How does a nanobody grip a surface where charge and grease sit side by side? That was the problem posed by a largely helical site on the DUF1893 domain-containing protein from a Clostridiales bacterium. Its glutamates, lysines and arginines are costly to strip of water, yet they lie among leucines and tyrosines that invite burial.

Here is the target: MRDLEIATERLKQSSHSLVIAKQGRILMSRQDGGIRPLFNTLSELGEDMRGSCVADKVIGKAAAALCVLGGVKGVYTPVMSRDAKGLLADNGIIHSTTLLVPGILNKDRSDLCPLEKLTADTDDYKDIYSIVKEFLGRPI

And here is the starting nanobody: QVQLQESGGGLVQPGGSLRLSCAASGDISGILLMGWYRQSPGKQRELVATIDDDDFTFHVYSVKGRFTISRENAKNAWYLQMNSLKPEDTGVYYCHALFIGFGSSWGQGTQVTVSS

Structure prediction before any mutation:
Amino acid sequence: MRDLEIATERLKQSSHSLVIAKQGRILMSRQDGGIRPLFNTLSELGEDMRGSCVADKVIGKAAAALCVLGGVKGVYTPVMSRDAKGLLADNGIIHSTTLLVPGILNKDRSDLCPLEKLTADTDDYKDIYSIVKEFLGRPI
Amino acid sequence: QVQLQESGGGLVQPGGSLRLSCAASGDISGILLMGWYRQSPGKQRELVATIDDDDFTFHVYSVKGRFTISRENAKNAWYLQMNSLKPEDTGVYYCHALFIGFGSSWGQGTQVTVSS
Repeated sequence: MRDLEIATERLKQSSHSLVIAKQGRILMSRQDGGIRPLFNTLSELGEDMRGSCVADKVIGKAAAALCVLGGVKGVYTPVMSRDAKGLLADNGIIHSTTLLVPGILNKDRSDLCPLEKLTADTDDYKDIYSIVKEFLGRPI
Repeated sequence: QVQLQESGGGLVQPGGSLRLSCAASGDISGILLMGWYRQSPGKQRELVATIDDDDFTFHVYSVKGRFTISRENAKNAWYLQMNSLKPEDTGVYYCHALFIGFGSSWGQGTQVTVSS
């Protein structure tokens, strides 16, 4: 898949945390970490996100759900959680990872990442979207 | 199924204003994001603005400060207020609904013509 290869190669450059490619072109790239860049992509790309490929430094359950909602066709990440893999597979999204983990850990590796805990009990995409909005501090 | 119908287009002089409306009928409960897109003759359709179910908005750079997307929940309606119109804003404007579960719906479009 050419768009996935394009996004993946750009992500492996040291400065990028999120790359989105479609029709042989980079639509968007960001250097900021966390889920906020991917979350903002839904509004900033709109329908252009449909059929794109996403490369992100870390894909947990919440990030996978955002890719599903955006109509993404392919995902690469060096680190993918088991729940993220399940969501992507269930929605027919091509996915590739270097490391599959039970769950995404926080920076100190002492506990699960907050979004992993907040989304643990739901696979409903609307619920997950709302959880991410609240986590990021946007009005609901 | 959701049906979208745009209105409010027309002919206007440069510097003028128009307000586009998008009325939705049918089951709107699954709409995640509403957007306005436009298509000039001979060009690809492009995003203009989006609004989510909490009134968070995004406007593309070329219209920022001039156009405002909004909604009125009581009427199941969305709007695009277009101020300081320029000839390059000429095109067919489409309302678009993105649904949870990968579906989307488009309106039929409304023509906006900005000419001196």

Nobody measured binding here, so every structure and outcome is a computed prediction. Residues are numbered sequentially along each chain, with no antibody scheme.

At the outset, the binder's framework residues Y37 and W106 joined H96 of CDR3 around the target's E47. Aspartates in CDR2 faced the target's K126 and K133, while L32 in CDR1 rested against the target's L69 and Y129. Each mutant was made from the best design so far, the incumbent, and judged against it.

We begin in CDR3 with S104T, which left predicted binding essentially unchanged. Serine only grazed the target's E47 and R50, and threonine did the same, its extra methyl apparently finding nothing to do. The starting design stayed.

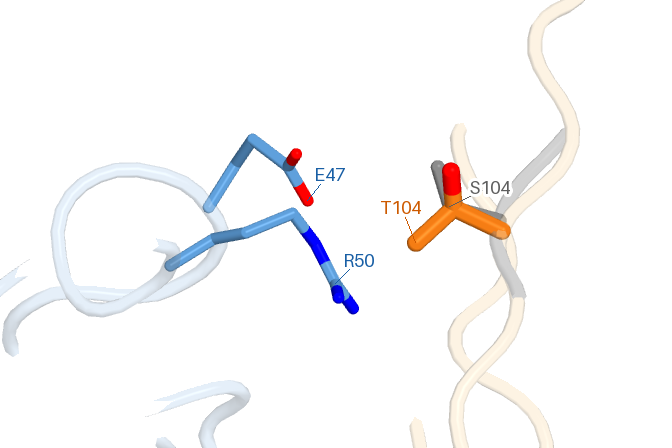
S104T beside the target's E47 and R50, with the old side chain gray, the new one orange and target residues blue. Here and below, any dashes link polar atoms that lie close in one sampled model; the text goes by what most predictions agree on, which may be fewer bonds.

Next came L98Y+G101S, also in CDR3. Predicted affinity increased, and this became the incumbent. Leucine had merely brushed the target's E47, R50 and L69. Tyrosine lay against them and hydrogen-bonded to the target backbone at L69 and G70, a good use of a ring tipped with a hydroxyl. Binder position 101 made no lasting contact either way, so the tyrosine seems the likelier cause, although the two were never separated.

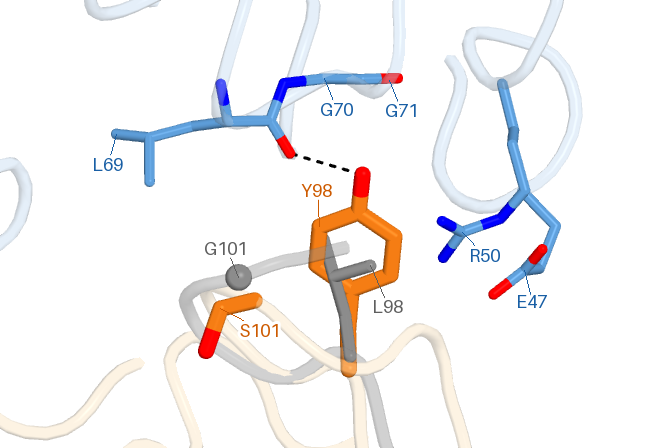
L98Y+G101S with the target's E47, R50, L69, G70 and G71.

With D52L, in CDR2, predicted binding was greatly reduced. The incumbent's aspartate had formed salt bridges to the target's K133 and R138, and the mutant could not be placed reliably on the target. Leucine is similar in size but uncharged, and presumably left those basic side chains short of a partner.

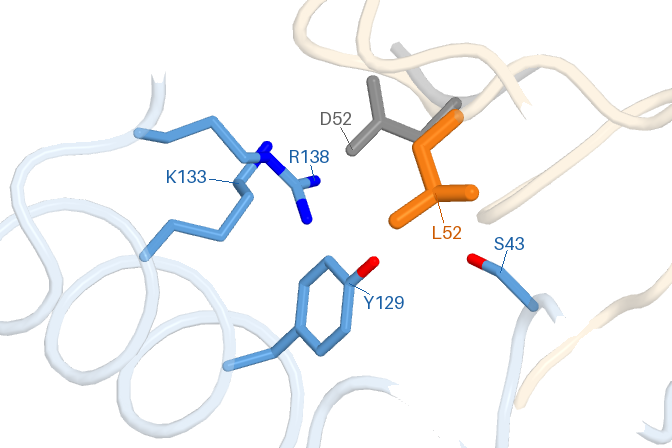
D52L laid onto the earlier pose, near the target's S43, Y129, K133 and R138.

Its neighbours changed in D53V+D54Q, and predicted affinity decreased sharply. The binder's D53 had paired with the target's K126 and K133, and D54 with K133. No credible complex emerged with both neutralized. Lost charge complementarity is the natural reading, though we cannot say which aspartate mattered more.

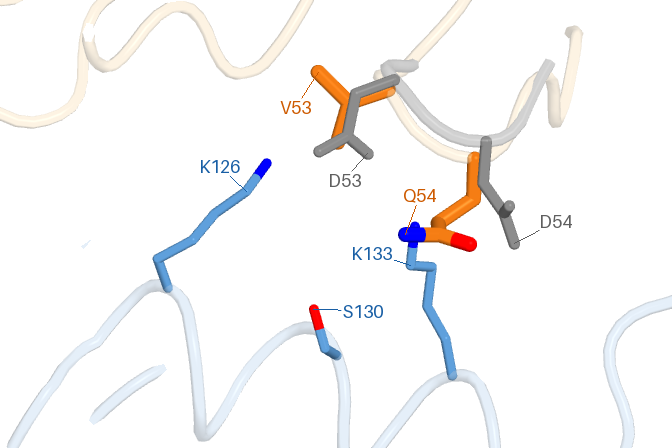
D53V+D54Q on the earlier pose, with the target's K126, S130 and K133.

In CDR1, L33E brought a large decrease in predicted affinity. The leucine had only skimmed the target's L42, S43 and Y129, yet the mutant had no dependable binding mode. Perhaps a carboxylate was too costly to desolvate there. Even a light contact can leave little freedom to substitute.

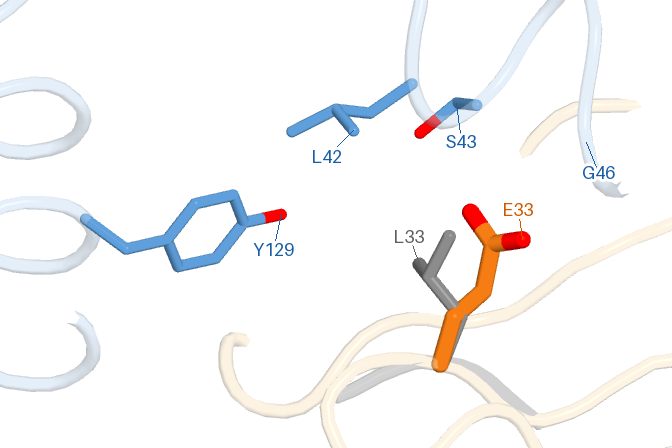
L33E on the earlier pose, among the target's L42, S43, G46 and Y129.

One residue earlier came L32I. Predicted binding was greatly improved, and the substitution was carried forward. Both isomers sat against the target's L69 and Y129, so the local contacts do not explain the gain. Elsewhere, the binder's L33 and Y98 settled onto the target's L42, Y98 gave up its packing against L69, and the binder's I100 gained a backbone hydrogen bond to the target's Y125. Moving the branch closer to the main chain may have reseated the adjoining loops.

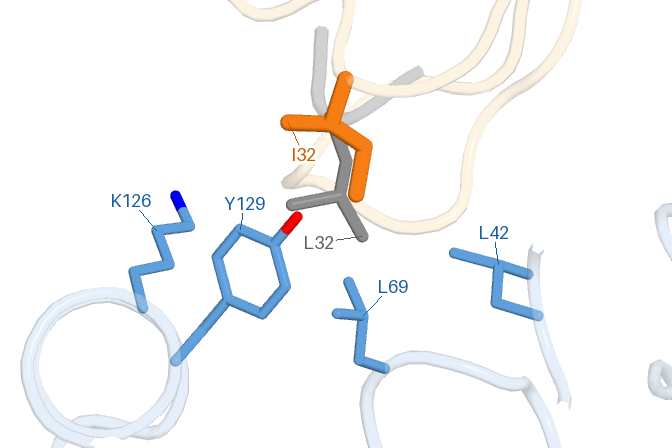
L32I with the target's L42, L69, K126 and Y129.

Back in CDR3, S101T+F102L strongly reduced predicted binding. The binder's F102 had covered the target's V68, L69 and Y125 while its backbone hydrogen-bonded to R50. Leucine kept none of this, and position 101 stayed marginal. The binder's L33 and Y98 also left the target's L42, and H96 lost its hydrogen bond to the target's E47, suggesting a disturbance that spread.

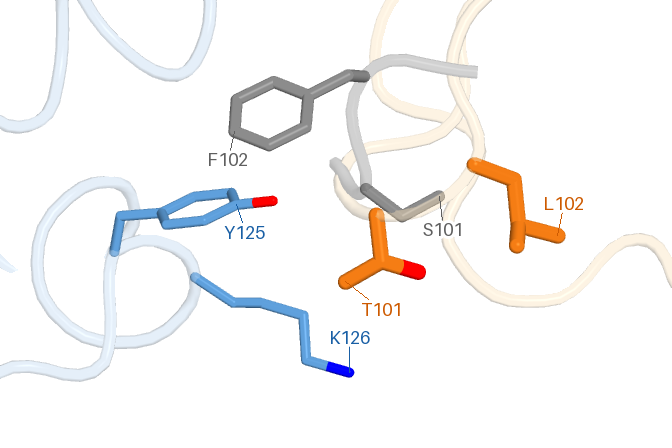
S101T+F102L near the target's Y125 and K126, with the old binder laid onto the new pose.

I32L+F99L paired a CDR1 reversion with a CDR3 substitution, and predicted affinity decreased. Binder position 99 lost only a faint touch on the target's L69. The restored leucine reached the target's L42 as well as L69 and Y129, and new backbone hydrogen bonds appeared elsewhere, but the binder's I100 lost its hold on the target's Y125 and Y129. That fits a preference for isoleucine at 32, without excluding a cost from F99L.

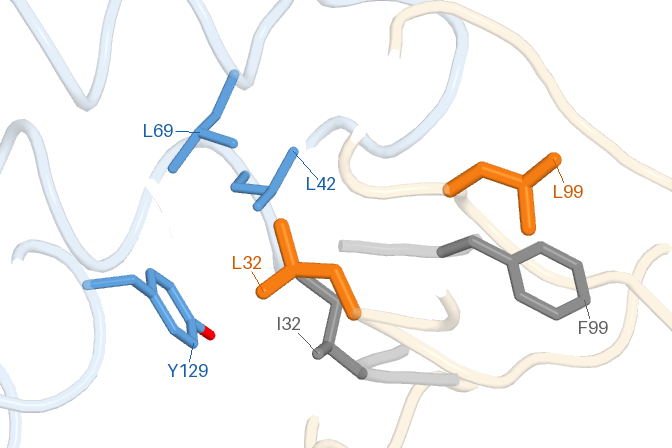
I32L+F99L with the target's L42, L69 and Y129.

For F102W+S104D, both in CDR3, predicted binding was much reduced. In the incumbent, F102 lay on the target's V68, L69 and Y125, and S104 by now hydrogen-bonded to the target's E47. The mutant's placement was too uncertain to read. A bulkier ring may not have fitted, or the aspartate may have repelled that glutamate.

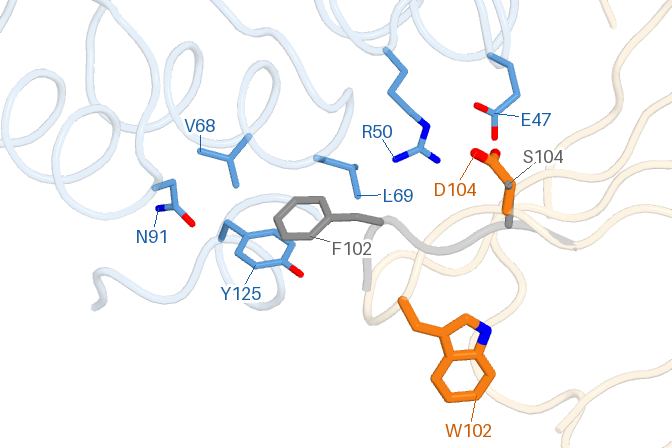
F102W+S104D on the earlier pose, with target residues including E47, R50, V68 and Y125.

Then came I100Y in the same loop, and predicted affinity decreased steeply. Isoleucine had contacted the target's L69, K126 and Y129, with a backbone hydrogen bond to Y125. Tyrosine retained only K126 and Y129, and the binder's F56 slipped off the target's S43. The larger side chain probably kept the loop from seating closely.

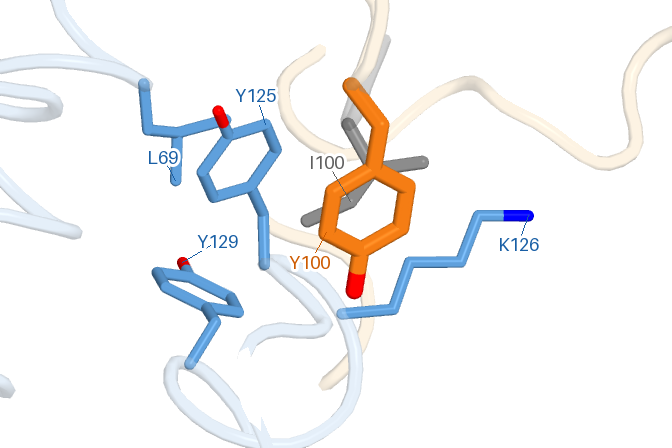
I100Y with the target's L69, Y125, K126 and Y129.

F56L+S101T spanned CDR2 and CDR3, and predicted binding was severely reduced. The binder's F56 had rested on the target's S43 and R138, whereas S101 scarcely reached Y125 and K126. No convincing complex remained. Losing an aromatic face beside arginine is a plausible cause, but S101T had now appeared in two losing pairs and cannot be cleared.

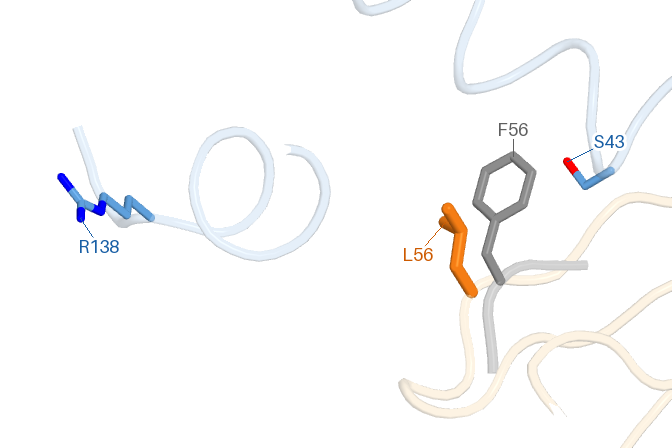
F56L with the target's S43 and R138.

The same two loops changed in F58R+F102V, with a large decrease in predicted affinity. The binder's F58 had lain over the target's S43 and E44, and F102 over the patch around the target's L69. You might expect arginine to pair with that glutamate, but no trustworthy arrangement was found, and the blame cannot be divided.

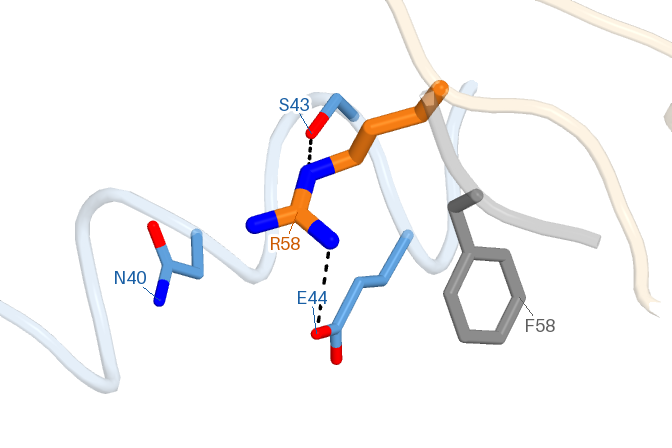
F58R with the target's N40, S43 and E44.

Within CDR3, Y98R+I100V left predicted binding far lower. Arginine made a salt bridge to the target's E47 and hydrogen bonds to its backbone at G46 and L69. However, it also sat near the target's positively charged R50 and lacked tyrosine's packing on L42. The shorter valine lost the target's Y129 and the backbone bond to Y125. The new salt bridge apparently could not pay for all that.

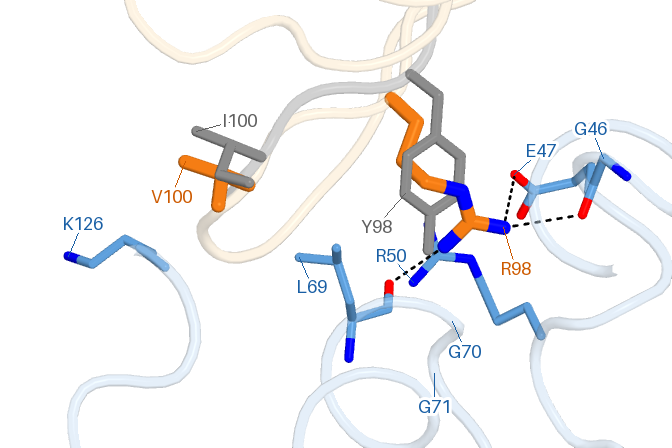
Y98R+I100V with target residues including G46, E47, R50, L69 and K126.

D54Y, in CDR2, also decreased predicted affinity by a wide margin. Tyrosine kept the packing against the target's R138 and P139, but could only lean on K133, where aspartate had made a salt bridge. Farther away, the binder's Y98 gained a hydrogen bond to the target's R50, while the binder's L33, F58 and H96 each lost an interaction. Charge seems to have been worth more than bulk here.

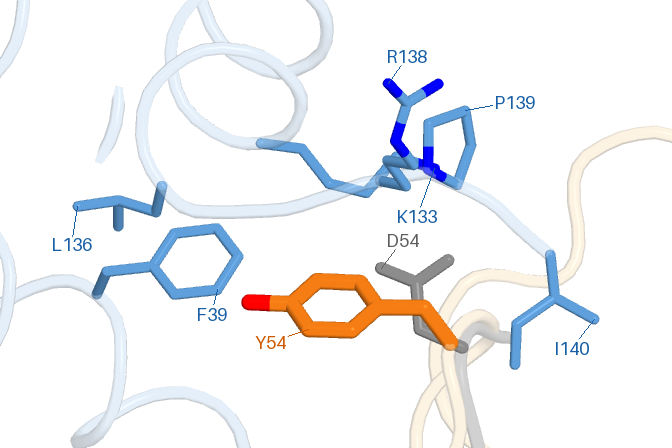
D54Y with target residues including K133, R138, P139 and I140.

F102G removed a CDR3 side chain altogether. Predicted binding was improved, making this the incumbent. The packing against the target's V68, L69 and Y125 vanished, but the backbone hydrogen bond to R50 survived, and the binder's S101 gained one to the target's Y125. Glycine's flexibility may have let the main chain fit better. In that light, the earlier leucine at 102 may have suffered more from losing the backbone bond than the ring, though it came with a second substitution.

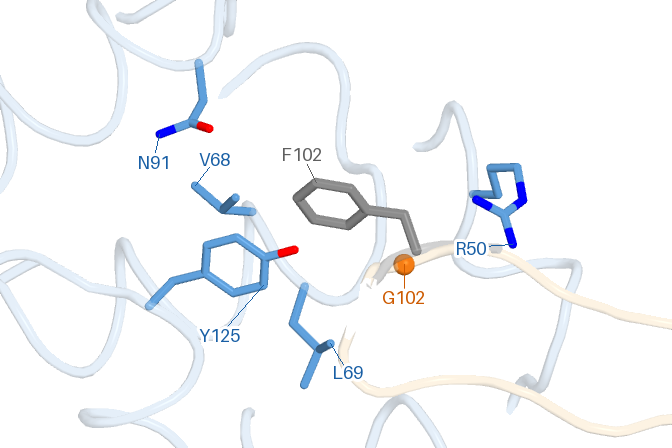
F102G with the target's R50, V68, L69, N91 and Y125.

With I32F+H96R, in CDR1 and CDR3, predicted affinity decreased greatly. The isoleucine had fitted against the target's L69 and Y129, and the histidine had both touched and hydrogen-bonded to the target's E47. The mutant adopted no reliable orientation. Either larger side chain could have crowded its site.

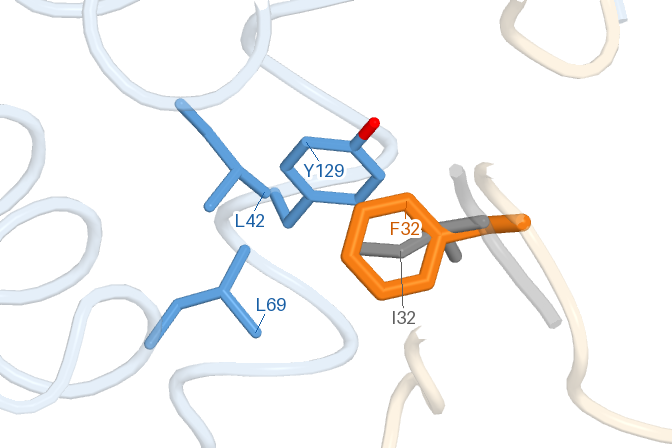
I32F on the earlier pose, beside the target's L42, L69 and Y129.

The best design overall was therefore L32I+L98Y+G101S+F102G, with a confidently modelled interface and predicted binding greatly improved over the start.

Its sequence was: QVQLQESGGGLVQPGGSLRLSCAASGDISGIILMGWYRQSPGKQRELVATIDDDDFTFHVYSVKGRFTISRENAKNAWYLQMNSLKPEDTGVYYCHAYFISGGSSWGQGTQVTVSS

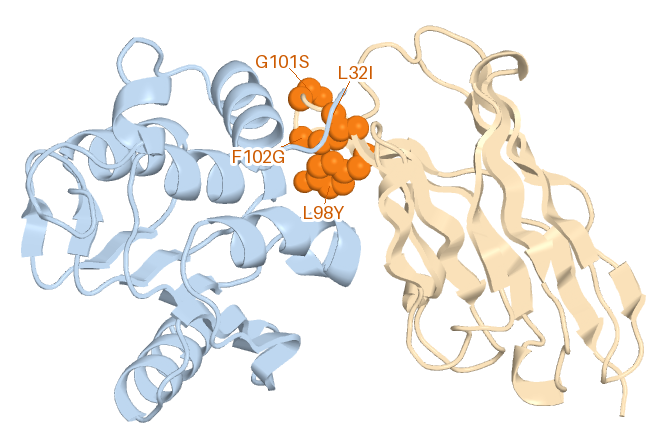
The whole final complex, with the target pale blue, the binder pale orange and side chains that differ from the start as orange spheres.

So what did this target want? Against its L42, L69 and Y129, the predictions favored aliphatic side chains of a particular shape: isoleucine at binder positions 32 and 100, and leucine at 33. At binder position 98 they favored tyrosine, which combined packing with a hydrogen bond to the target backbone. At 102 they favored glycine, with the CDR3 main chain bonding to the target's R50 and Y125.

Around that core, the preferred design kept aspartates at 52, 53 and 54 opposite the target's K133 and R138, and phenylalanines at 56 and 58 beside the target's S43. The binder's H96, Y37 and W106 surrounded the target's E47, although the two framework residues were never varied, and 56, 58 and 96 changed only in pairs.

The predictions argued against neutralizing the acidic CDR2 patch, placing an acid at 33 or putting tyrosine at 100. Less certainly, they argued against adding arginine simply because a target glutamate lay nearby. Above all, they favored side chains that appeared to help the surrounding loops sit well, even when that meant moving a single methyl group or giving up a whole ring.